# An antibody Fv against a carboxypeptidase regulatory-like domain-containing protein

The starting design is an antibody Fv that rests both its heavy chain (HC) and its light chain (LC) against a carboxypeptidase regulatory-like domain-containing protein. All structures and outcomes here come from computation rather than measurement, so they may be mistaken.

Target sequence, possibly a single domain: MLRRALVFRSLSIAISVAAFGCGGAADGPPREPVYGAVTFDGKPLEKGLITFTPANGGELVVSGLILDGQFSLTREEGPGLGPHRVDIWSKQATGRILPNPDDPGNPVPEQKEVIPPQFNINSRLAADVAQGGDNKFDYDLRPAAGTAKKLALKSKR

Starting design: VH: QVQLVQSGAEVKKPGASVKVSCKASGYTFIDHMLNWMRQAPGQGLEWMGMISPLMEYITYADKFQGRVTFTLDTSISTAYMELSRLRSDDTAVYYCARIEKLTVFAEVPAIWGQGTLVTVSS VL: DVVMTQSPLSLPVTLGQPASISCRSSQSNKNSQVVIVYHWYLQKPGQSPQLLIYEVSKRASGVPDRFSGSGSGTDFTLKISRVEAEDVGVYYCMQDYAGVLTFGQGTKLEIK

Predicted structure:
């Protein structure tokens, strides 16, 4: 009887290490610094990940850490110009340990996403990045209509 | 060729439950979100909720919370919608639809099943 | 609590003439960092709904260029430059608010 292991990681991370280019002004697309605050249910989000995905066909996806409700990406880390979709994640350890199918000798802590899907899977959060502007983006994460629930798949055995 | 084929029409009495199936073909079933909608006779479309197999989340519209259940059987590429404690105003055509990502912001129900008429009468 | 209000609800049109359908969302955007996305669907008689316009003004694949969408804020318009017999059906606007979908009540287009 084949057991199905749940894989939480295949879609939850578009973590690109920020591009390593320290090229001159003629290299690569222009980038801008971005910064701001993130609150969840009226409180600063202690720890999280914020991802900027270009909405105009660009390929530069960047991420930054949210610490104590704040994020800051330097010009070298930051997104390109124009509109971006923003996804916000905050995975928390549950205290359980799971098998690691990629490295069976090294099991990993179970992680649970605590940010509702309205702000990541179904995000419509945006940032319109301006050249030379004050690119401050604040996000107050309060759930909209609808009730998200954890899915229990029937293939569990 | 992407297809969603739904189960046939049903007639139910008030207080019963109904389970509508939606069998997918022509794509990798777990890679796409599904939505459920309904349409009462002579009325407009109403969203019932969303299921994301890969991210393992369900969102129910507030109106249906507590009465609707979405499930999957991934071994046969089939989604199910079950509505309980049926009333006469639950008489409608029920649709499943696959979400397509057209742009970064446009993720829309674009491929629809043929619909399933559920009639609730005494 | 979002209501999408369409006008008119019934739209008899002479073949070859233009048509215009309005849609208004009751939801004001209280957070400037959230994009609320709007689309249009057509449901032809006896068929399932089909996507017509996405993101206010972009035509879905296979949609003729006589269909156009416009608008901003909470007010959106679908226009048909010259109505053809195949355009008969019920037109729905739809709001997407972070994956929560709300349809308008529909506009029934008929040839008179």
């Amino acid at each position: 009887m084949l057991r199905r292991a749940l894989v939480f990681r295949s879609l939850s991370i578009a973590i690109s290490v920020a591009a390593f280019g320290c090229g001159g002004a003629a290299d690569g697309p222009p980038r801008e610094p971005v910064y701001g605050a993130v609150t969840f249910d009226g409180k600063p989000l202690e720890k999280g990940l914020i991802t900027f995905t270009p909405a105009n066909g660009g390929e530069l996806v960047v991420s930054g850490l949210i610490l104590d409700g704040q994020f800051s990406l330097t010009r070298e880390e930051g997104p390109g110009l124009g509109p971006h979709r923003v996804d916000i994640w905050s995975k928390q350890a549950t205290g359980r340990i799971l098998p690691n199918p990629d490295d069976p000798g090294n099991p990993v802590p179970e992680q649970k996403e605590v940010i509702p899907p309205q702000f990541n899977i179904n995000s419509r959060l945006a940032a319109d990045v301006a050249q030379g502007g004050d690119n401050k983006f604040d996000y107050d994460l309060r759930p909209a209509a609808g009730t998200a629930k954890k899915l229990a798949l029937k293939s569990k055995r | 060729q992407v297809q969603l084929v739904q189960s046939g029409a049903e007639v139910k009495k008030p207080g019963a439950s109904v389970k509508v199936s939606c069998k997918a073909s022509g794509y990798t079933f777990i890679d796409h979100m599904l939505n459920w909608m309904r349409q009462a006779p002579g009325q407009g479309l109403e969203w019932m909720g969303m299921i994301s197999p890969l991210m393992e989340y369900i969102t129910y519209a507030d109106k249906f919370q507590g009465r609707v259940t979405f499930t999957l059987d991934t071994s046969i590429s089939t989604a199910y919608m079950e509505l309980s404690r049926l009333r006469s105003d639950d008489t409608a055509v029920y649709y499943c639809a696959r979400i397509e990502k057209l742009t970064v912001f446009a993720e829309v129900p674009a491929i629809w099943g043929q619909g399933t008429l559920v009639t609730v009468s005494s | 609590d979002v209501v999408m209000t369409q006008s008119p609800l019934s739209l008899p049109v002479t073949l070859g003439q233009p048509a215009s359908i309005s849609c208004r969302s009751s939801q004001s955007n209280k957070n400037s960092q959230v994009v609320i996305v709007y689309h249009w669907y057509l449901q032809k008689p006896g068929q399932s709904p089909q996507l017509l316009i996405y993101e206010v003004s972009k035509r879905a694949s296979g949609v003729p260029d006589r269909f156009s969408g416009s608008g901003s804020g909470t007010d959106f318009t679908l226009k048909i430059s010259r109505v053809e017999a195949e355009d008969v059906g019920v037109y729905y606007c739809m709001q997407d608010y972070a994956g929560v979908l709300t349809f308008g009540q529909g506009t029934k287009l008929e040839i008179k």

Numbering is sequential along each chain rather than following an antibody scheme. HC CDR-H2 and the neighboring framework lie along the target's C-terminal loop, forming backbone hydrogen bonds with target Thr147, Lys149 and Leu151. HC CDR-H3 covers target Ala55, Arg85 and Arg124. LC CDR-L1 pairs with the backbone of target Arg124 and Ala126, while CDR-L3 reaches target Gln118 and Arg124.

Each variant is compared with the template, the best design so far.

## The CDR-L1 and CDR-H2 contacts

LC Gln33 shares a backbone hydrogen bond with target Ala126 and leans on target Tyr139. What does LC Gln33 to Asn do?

Result: The variant scores about level with the template, which stays. Asn keeps both contacts, probably because a shorter amide leaves the backbone bond available and can still reach the ring.

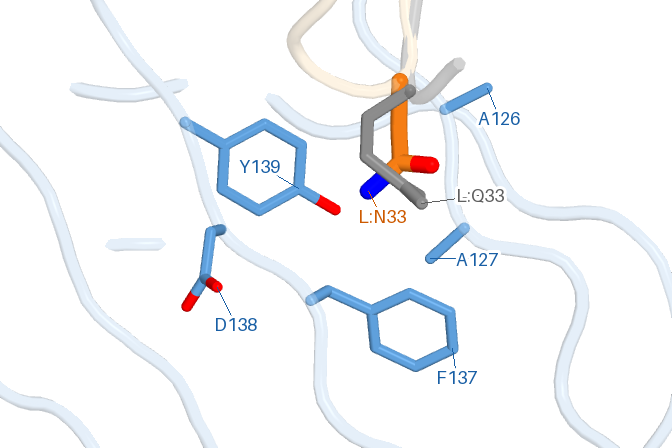
LC Gln33 to Asn, with the old side chain in gray, the new one in orange, and target residues including Ala126 and Tyr139 in blue. The close-ups each come from a single predicted structure, whose polar contacts are dashed; a bond that most other predictions lack is treated as absent in the text.

HC Ser52 only grazes target Leu151. How does HC Ser52 to Gln fare?

Result: It scores above the template and replaces it. Gln lies against target Pro117 and hydrogen-bonds to target Asn122, suggesting that its length brings a polar tip within reach of a partner. Nearby, HC Met55 gains contact with target Glu113 and Pro117, and HC Tyr57 with target Pro116. The gain comes despite lost salt bridges from HC Glu56 to target Lys150 and from HC Glu107 to target Arg85.

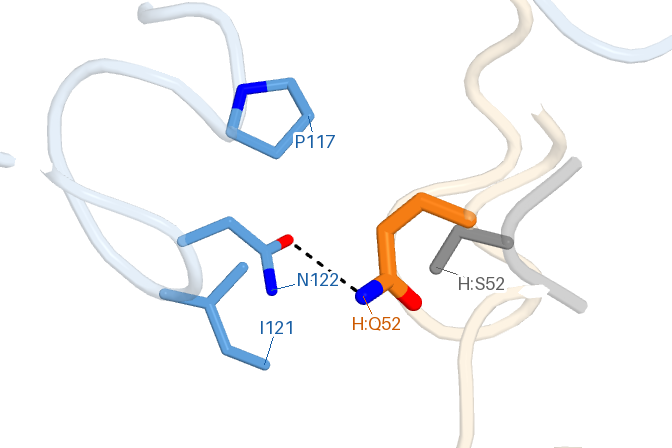
HC Ser52 to Gln beside target Pro117, Ile121 and Asn122.

HC Gln52 now meets target Pro117 and Asn122, while HC Lys101 sits near the like charge of target Arg85. What happens with HC Gln52 to Tyr and HC Lys101 to Glu together?

Result: The pair scores about the same as the template and is not kept. The pose shifts, with Tyr resting on target Ile121 and Glu forming a salt bridge with target Arg3 rather than Arg85. HC Met55 trades target Glu113 and Pro117 for Phe8. Gains may offset losses, but neither substitution can be judged separately.

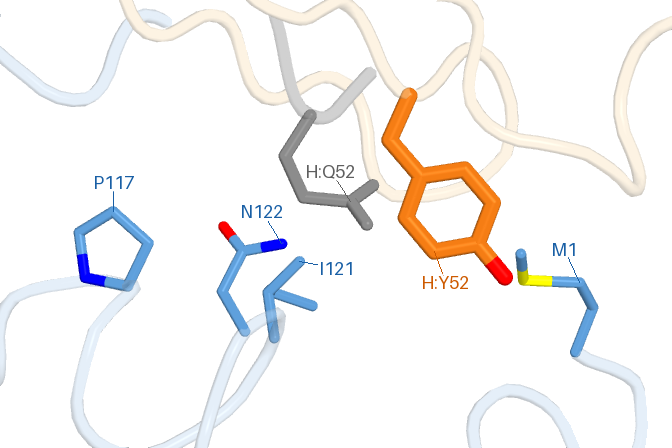
HC Gln52 to Tyr with target Met1, Pro117, Ile121 and Asn122.

In the template carrying HC Gln52, LC Gln33 still touches target Ala126 and Tyr139. How does LC Gln33 to Asn fare here?

Result: Again it scores level, and the template is unchanged. Asn keeps those contacts and adds a hydrogen bond to the backbone of target Asp138, while HC Val104 loses its backbone hydrogen bond to target Arg85. These changes may cancel.

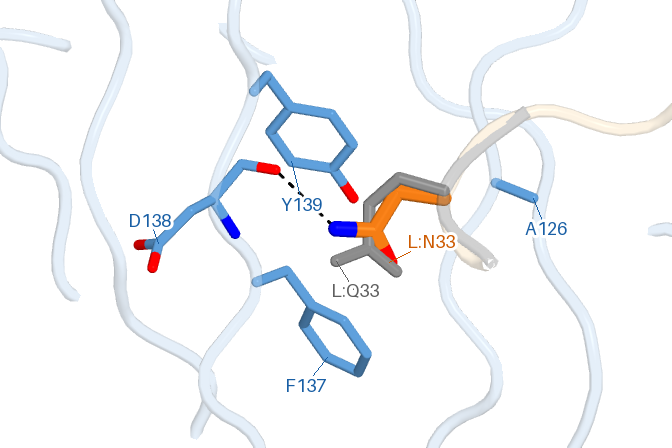
LC Gln33 to Asn near target Ala126, Phe137, Asp138 and Tyr139.

## The CDR-L3 charge and the CDR-H2 side chains

LC Asp96 forms a salt bridge with target Arg124. What follows from LC Asp96 to Gly?

Result: This variant scores far below the template and is dropped. It cannot be placed reliably on the target, so there are no new contacts to interpret. Gly removes the negative charge facing the arginine and allows more backbone motion, and either could explain the fall.

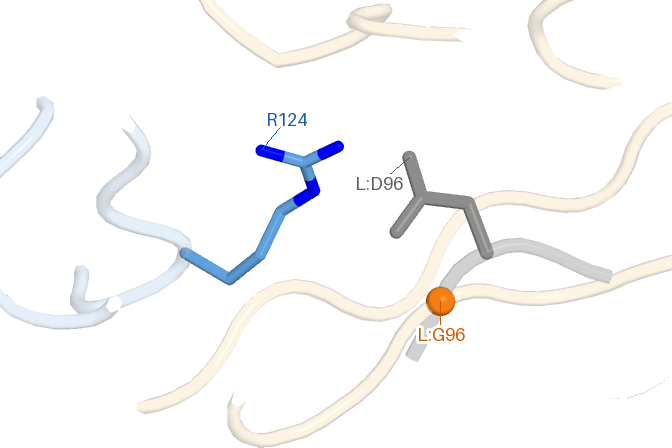
LC Asp96 to Gly beside target Arg124.

HC Met55 lies across target Glu113, Pro117 and Ile121, while HC Glu56 pairs with the backbone of target Leu151 and touches target Leu153. What comes of HC Met55 to Thr with HC Glu56 to Asn?

Result: Together they score below the template, which is retained. The pose shifts and neither new residue holds a lasting contact, although HC Glu107 regains its salt bridge with target Arg85. Short, branched Thr plausibly cannot cover the surface that flexible Met does, but either substitution could be responsible.

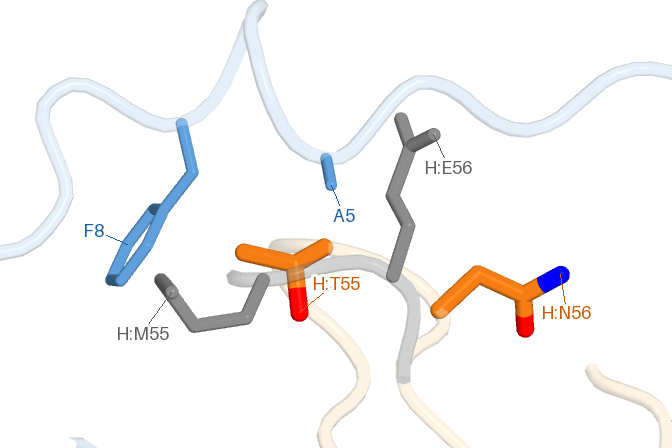
HC Met55 to Thr and HC Glu56 to Asn near target Ala5 and Phe8, with the old binder laid onto the new pose.

HC Gln52 rests on target Pro117 and hydrogen-bonds to target Asn122. What is the effect of HC Gln52 to Asn?

Result: Asn scores far below the template, so Gln stays. The new side chain merely brushes target Ile121, HC Glu107 loses its hold on target Asn122, and HC Met55 leaves target Glu113. An amide one carbon shorter apparently cannot support this network. Reach may matter more than the particular hydrogen bond, since short Ser also trails Gln, whereas larger Tyr scores level when paired with HC Glu101.

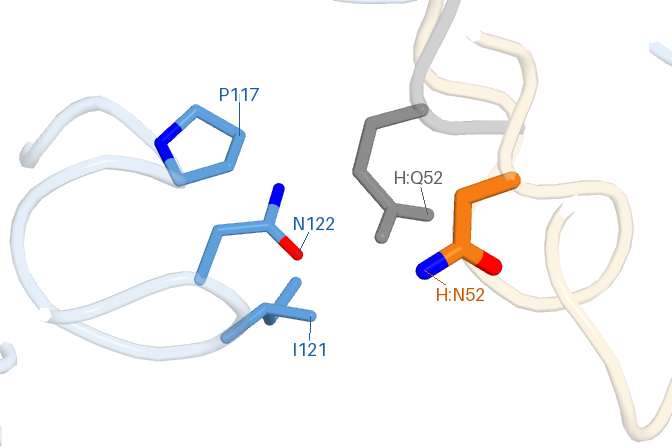
HC Gln52 to Asn with target Pro117, Ile121 and Asn122.

HC Gln52 contacts target Pro117 and Asn122, and LC Asp96 pairs with target Arg124. How do HC Gln52 to Arg and LC Asp96 to Gly fare together?

Result: The combination scores far below the template and is set aside. No dependable pose emerges. Because LC Gly96 causes a large fall by itself, this says little about Arg at HC position 52.

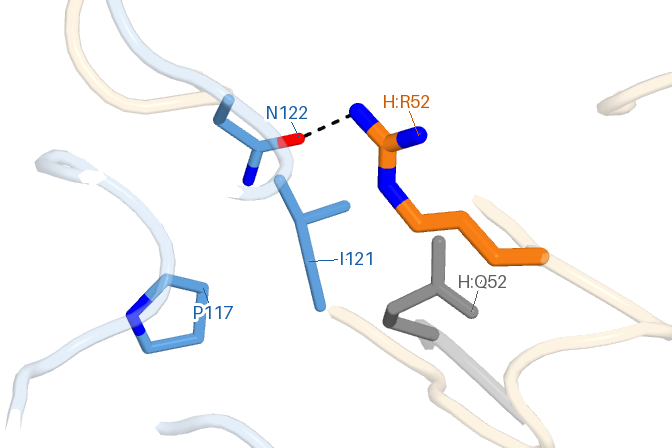
HC Gln52 to Arg with target Pro117, Ile121 and Asn122.

## Along CDR-H3 and CDR-L1

HC Val104 sits against target Ala55 and Arg85, and its backbone hydrogen-bonds to that arginine. What does HC Val104 to Gln change?

Result: It scores on a par with the template, and Val remains. Gln touches the same residues and also hydrogen-bonds to target Arg85. Its methylene groups probably stand in for the nonpolar surface of Val.

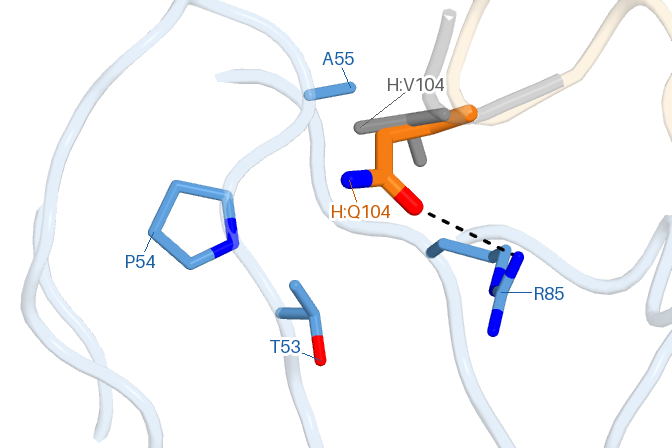
HC Val104 to Gln near target Thr53, Pro54, Ala55 and Arg85.

LC Gln33 meets target Ala126 and Tyr139, while LC Val37 just reaches target Arg124. What happens with LC Gln33 to Asn plus LC Val37 to Leu?

Result: This variant scores above the template, and both substitutions carry forward. Leu settles against target Arg124, while Asn keeps the old contacts and bonds to the backbone of target Asp138. Asn alone scores level on this template, so adding Leu makes the difference, plausibly by extending nonpolar surface along the arginine. Whether Leu needs Asn is untested.

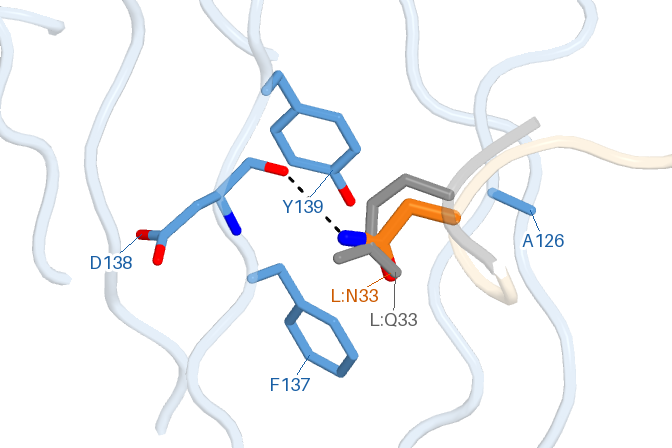
LC Gln33 to Asn beside target Ala126, Phe137, Asp138 and Tyr139.

LC Ser32 makes glancing contact with target Ala126. How does LC Ser32 to Ala compare?

Result: The two score about the same, and the template keeps Ser. Ala has no persistent target contact, which suggests that the hydroxyl contributes little.

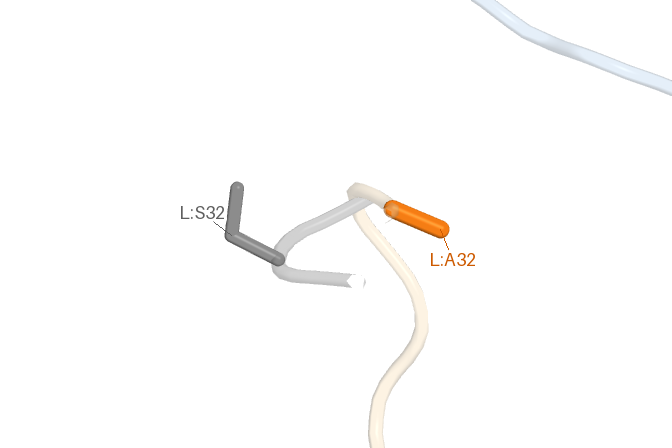
LC Ser32 to Ala, with the old binder laid onto the new pose and no target residue close enough to draw.

LC Val35 shares a backbone hydrogen bond with target Arg124. What does LC Val35 to Asp do?

Result: Scoring far below the template, it is discarded. Asp makes no stable target contact, despite having the opposite charge to arginine. LC Asn33 also loses its hydrogen bonds to target Ala126 and Asp138, and HC Phe105 comes off target Arg124. Val tends to favor an extended backbone, so a likely explanation is that Asp disturbs the loop shape needed for pairing.

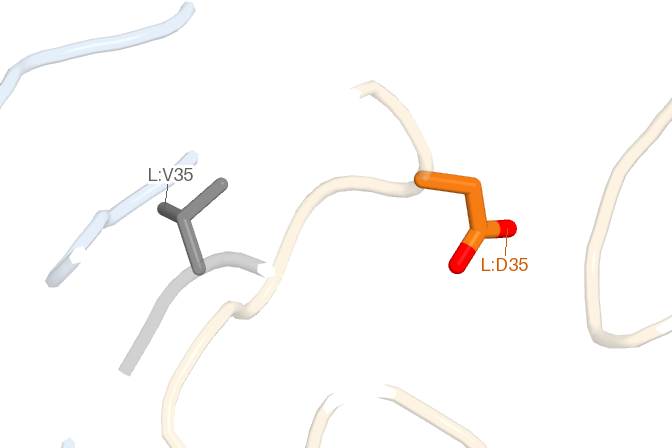
LC Val35 to Asp, with the old binder laid onto the new pose and no target residue near enough to show.

## Around target Arg124 and the edge of CDR-H2

LC Ala98 lightly touches target Gln118, Arg124 and Ala144. What is the effect of LC Ala98 to Leu?

Result: Leu scores above the template and is carried forward. It fits against target Gln118 and Phe119, in a short helix, and against target Arg124. The larger hydrophobic side chain probably fills space that Ala leaves open, outweighing the loss of the salt bridge between HC Glu107 and target Arg124.

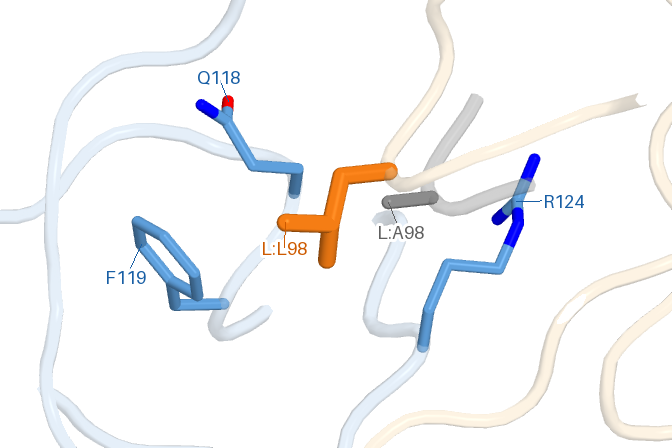
LC Ala98 to Leu with target Gln118, Phe119 and Arg124.

HC Glu107 now touches and hydrogen-bonds to target Asn122. What follows from HC Glu107 to Asp?

Result: The variant scores level with the template and is not adopted. Asp keeps those contacts and restores a salt bridge to target Arg124. The contacts do not explain why this brings no gain.

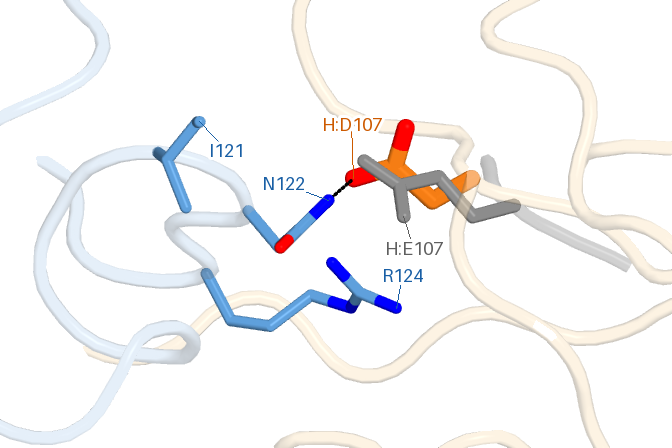
HC Glu107 to Asp near target Ile121, Asn122 and Arg124.

HC Pro53 skims target Leu153. How does HC Pro53 to Val fare?

Result: It scores much like the template, so Pro stays. Val finds no consistent target partner, while HC Glu107 recovers its salt bridge with target Arg124. The rigid proline ring seems dispensable here.

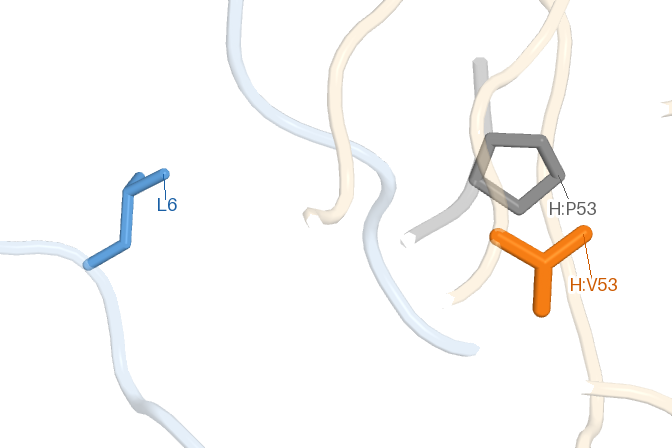
HC Pro53 to Val near target Leu6.

## The interface as a whole

The best design of the series combines HC Ser52 to Gln with LC Gln33 to Asn, LC Val37 to Leu and LC Ala98 to Leu. It scores far above the starting design, and its interface is predicted with confidence.

Final design: VH: QVQLVQSGAEVKKPGASVKVSCKASGYTFIDHMLNWMRQAPGQGLEWMGMIQPLMEYITYADKFQGRVTFTLDTSISTAYMELSRLRSDDTAVYYCARIEKLTVFAEVPAIWGQGTLVTVSS VL: DVVMTQSPLSLPVTLGQPASISCRSSQSNKNSNVVILYHWYLQKPGQSPQLLIYEVSKRASGVPDRFSGSGSGTDFTLKISRVEAEDVGVYYCMQDYLGVLTFGQGTKLEIK

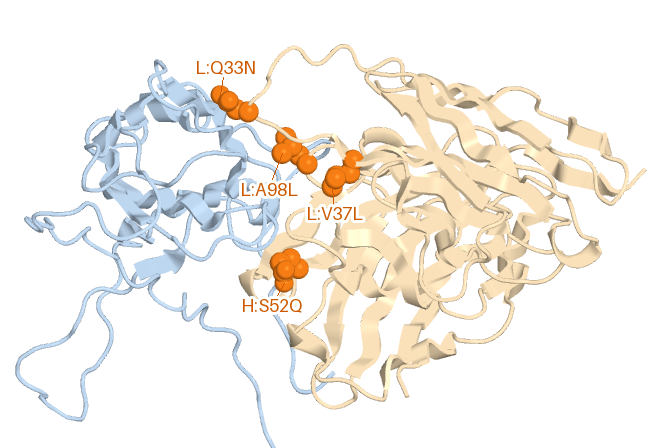
The whole final complex, with the target in pale blue, the binder in pale orange, and side chains that differ from the start as orange spheres.

What does this target want from a binder? The predictions favor surrounding target Arg124 with an acid at LC Asp96, backbone pairing from LC Val35, and nonpolar bulk from LC Leu37, LC Leu98 and HC Phe105. Around target Pro117 and Asn122, they favor side chains with reach, namely polar HC Gln52 and probably hydrophobic HC Met55. HC Glu56 and Ile58 pair with the backbone of the target's C-terminal loop.

LC positions 32 and 33 and HC positions 53, 104 and 107 tolerate the alternatives tried, and an added salt bridge does not reliably improve predicted binding. The predictions argue against Gly at LC 96, Asp at LC 35, Asn at HC 52, and the combination of Thr at HC 55 with Asn at HC 56.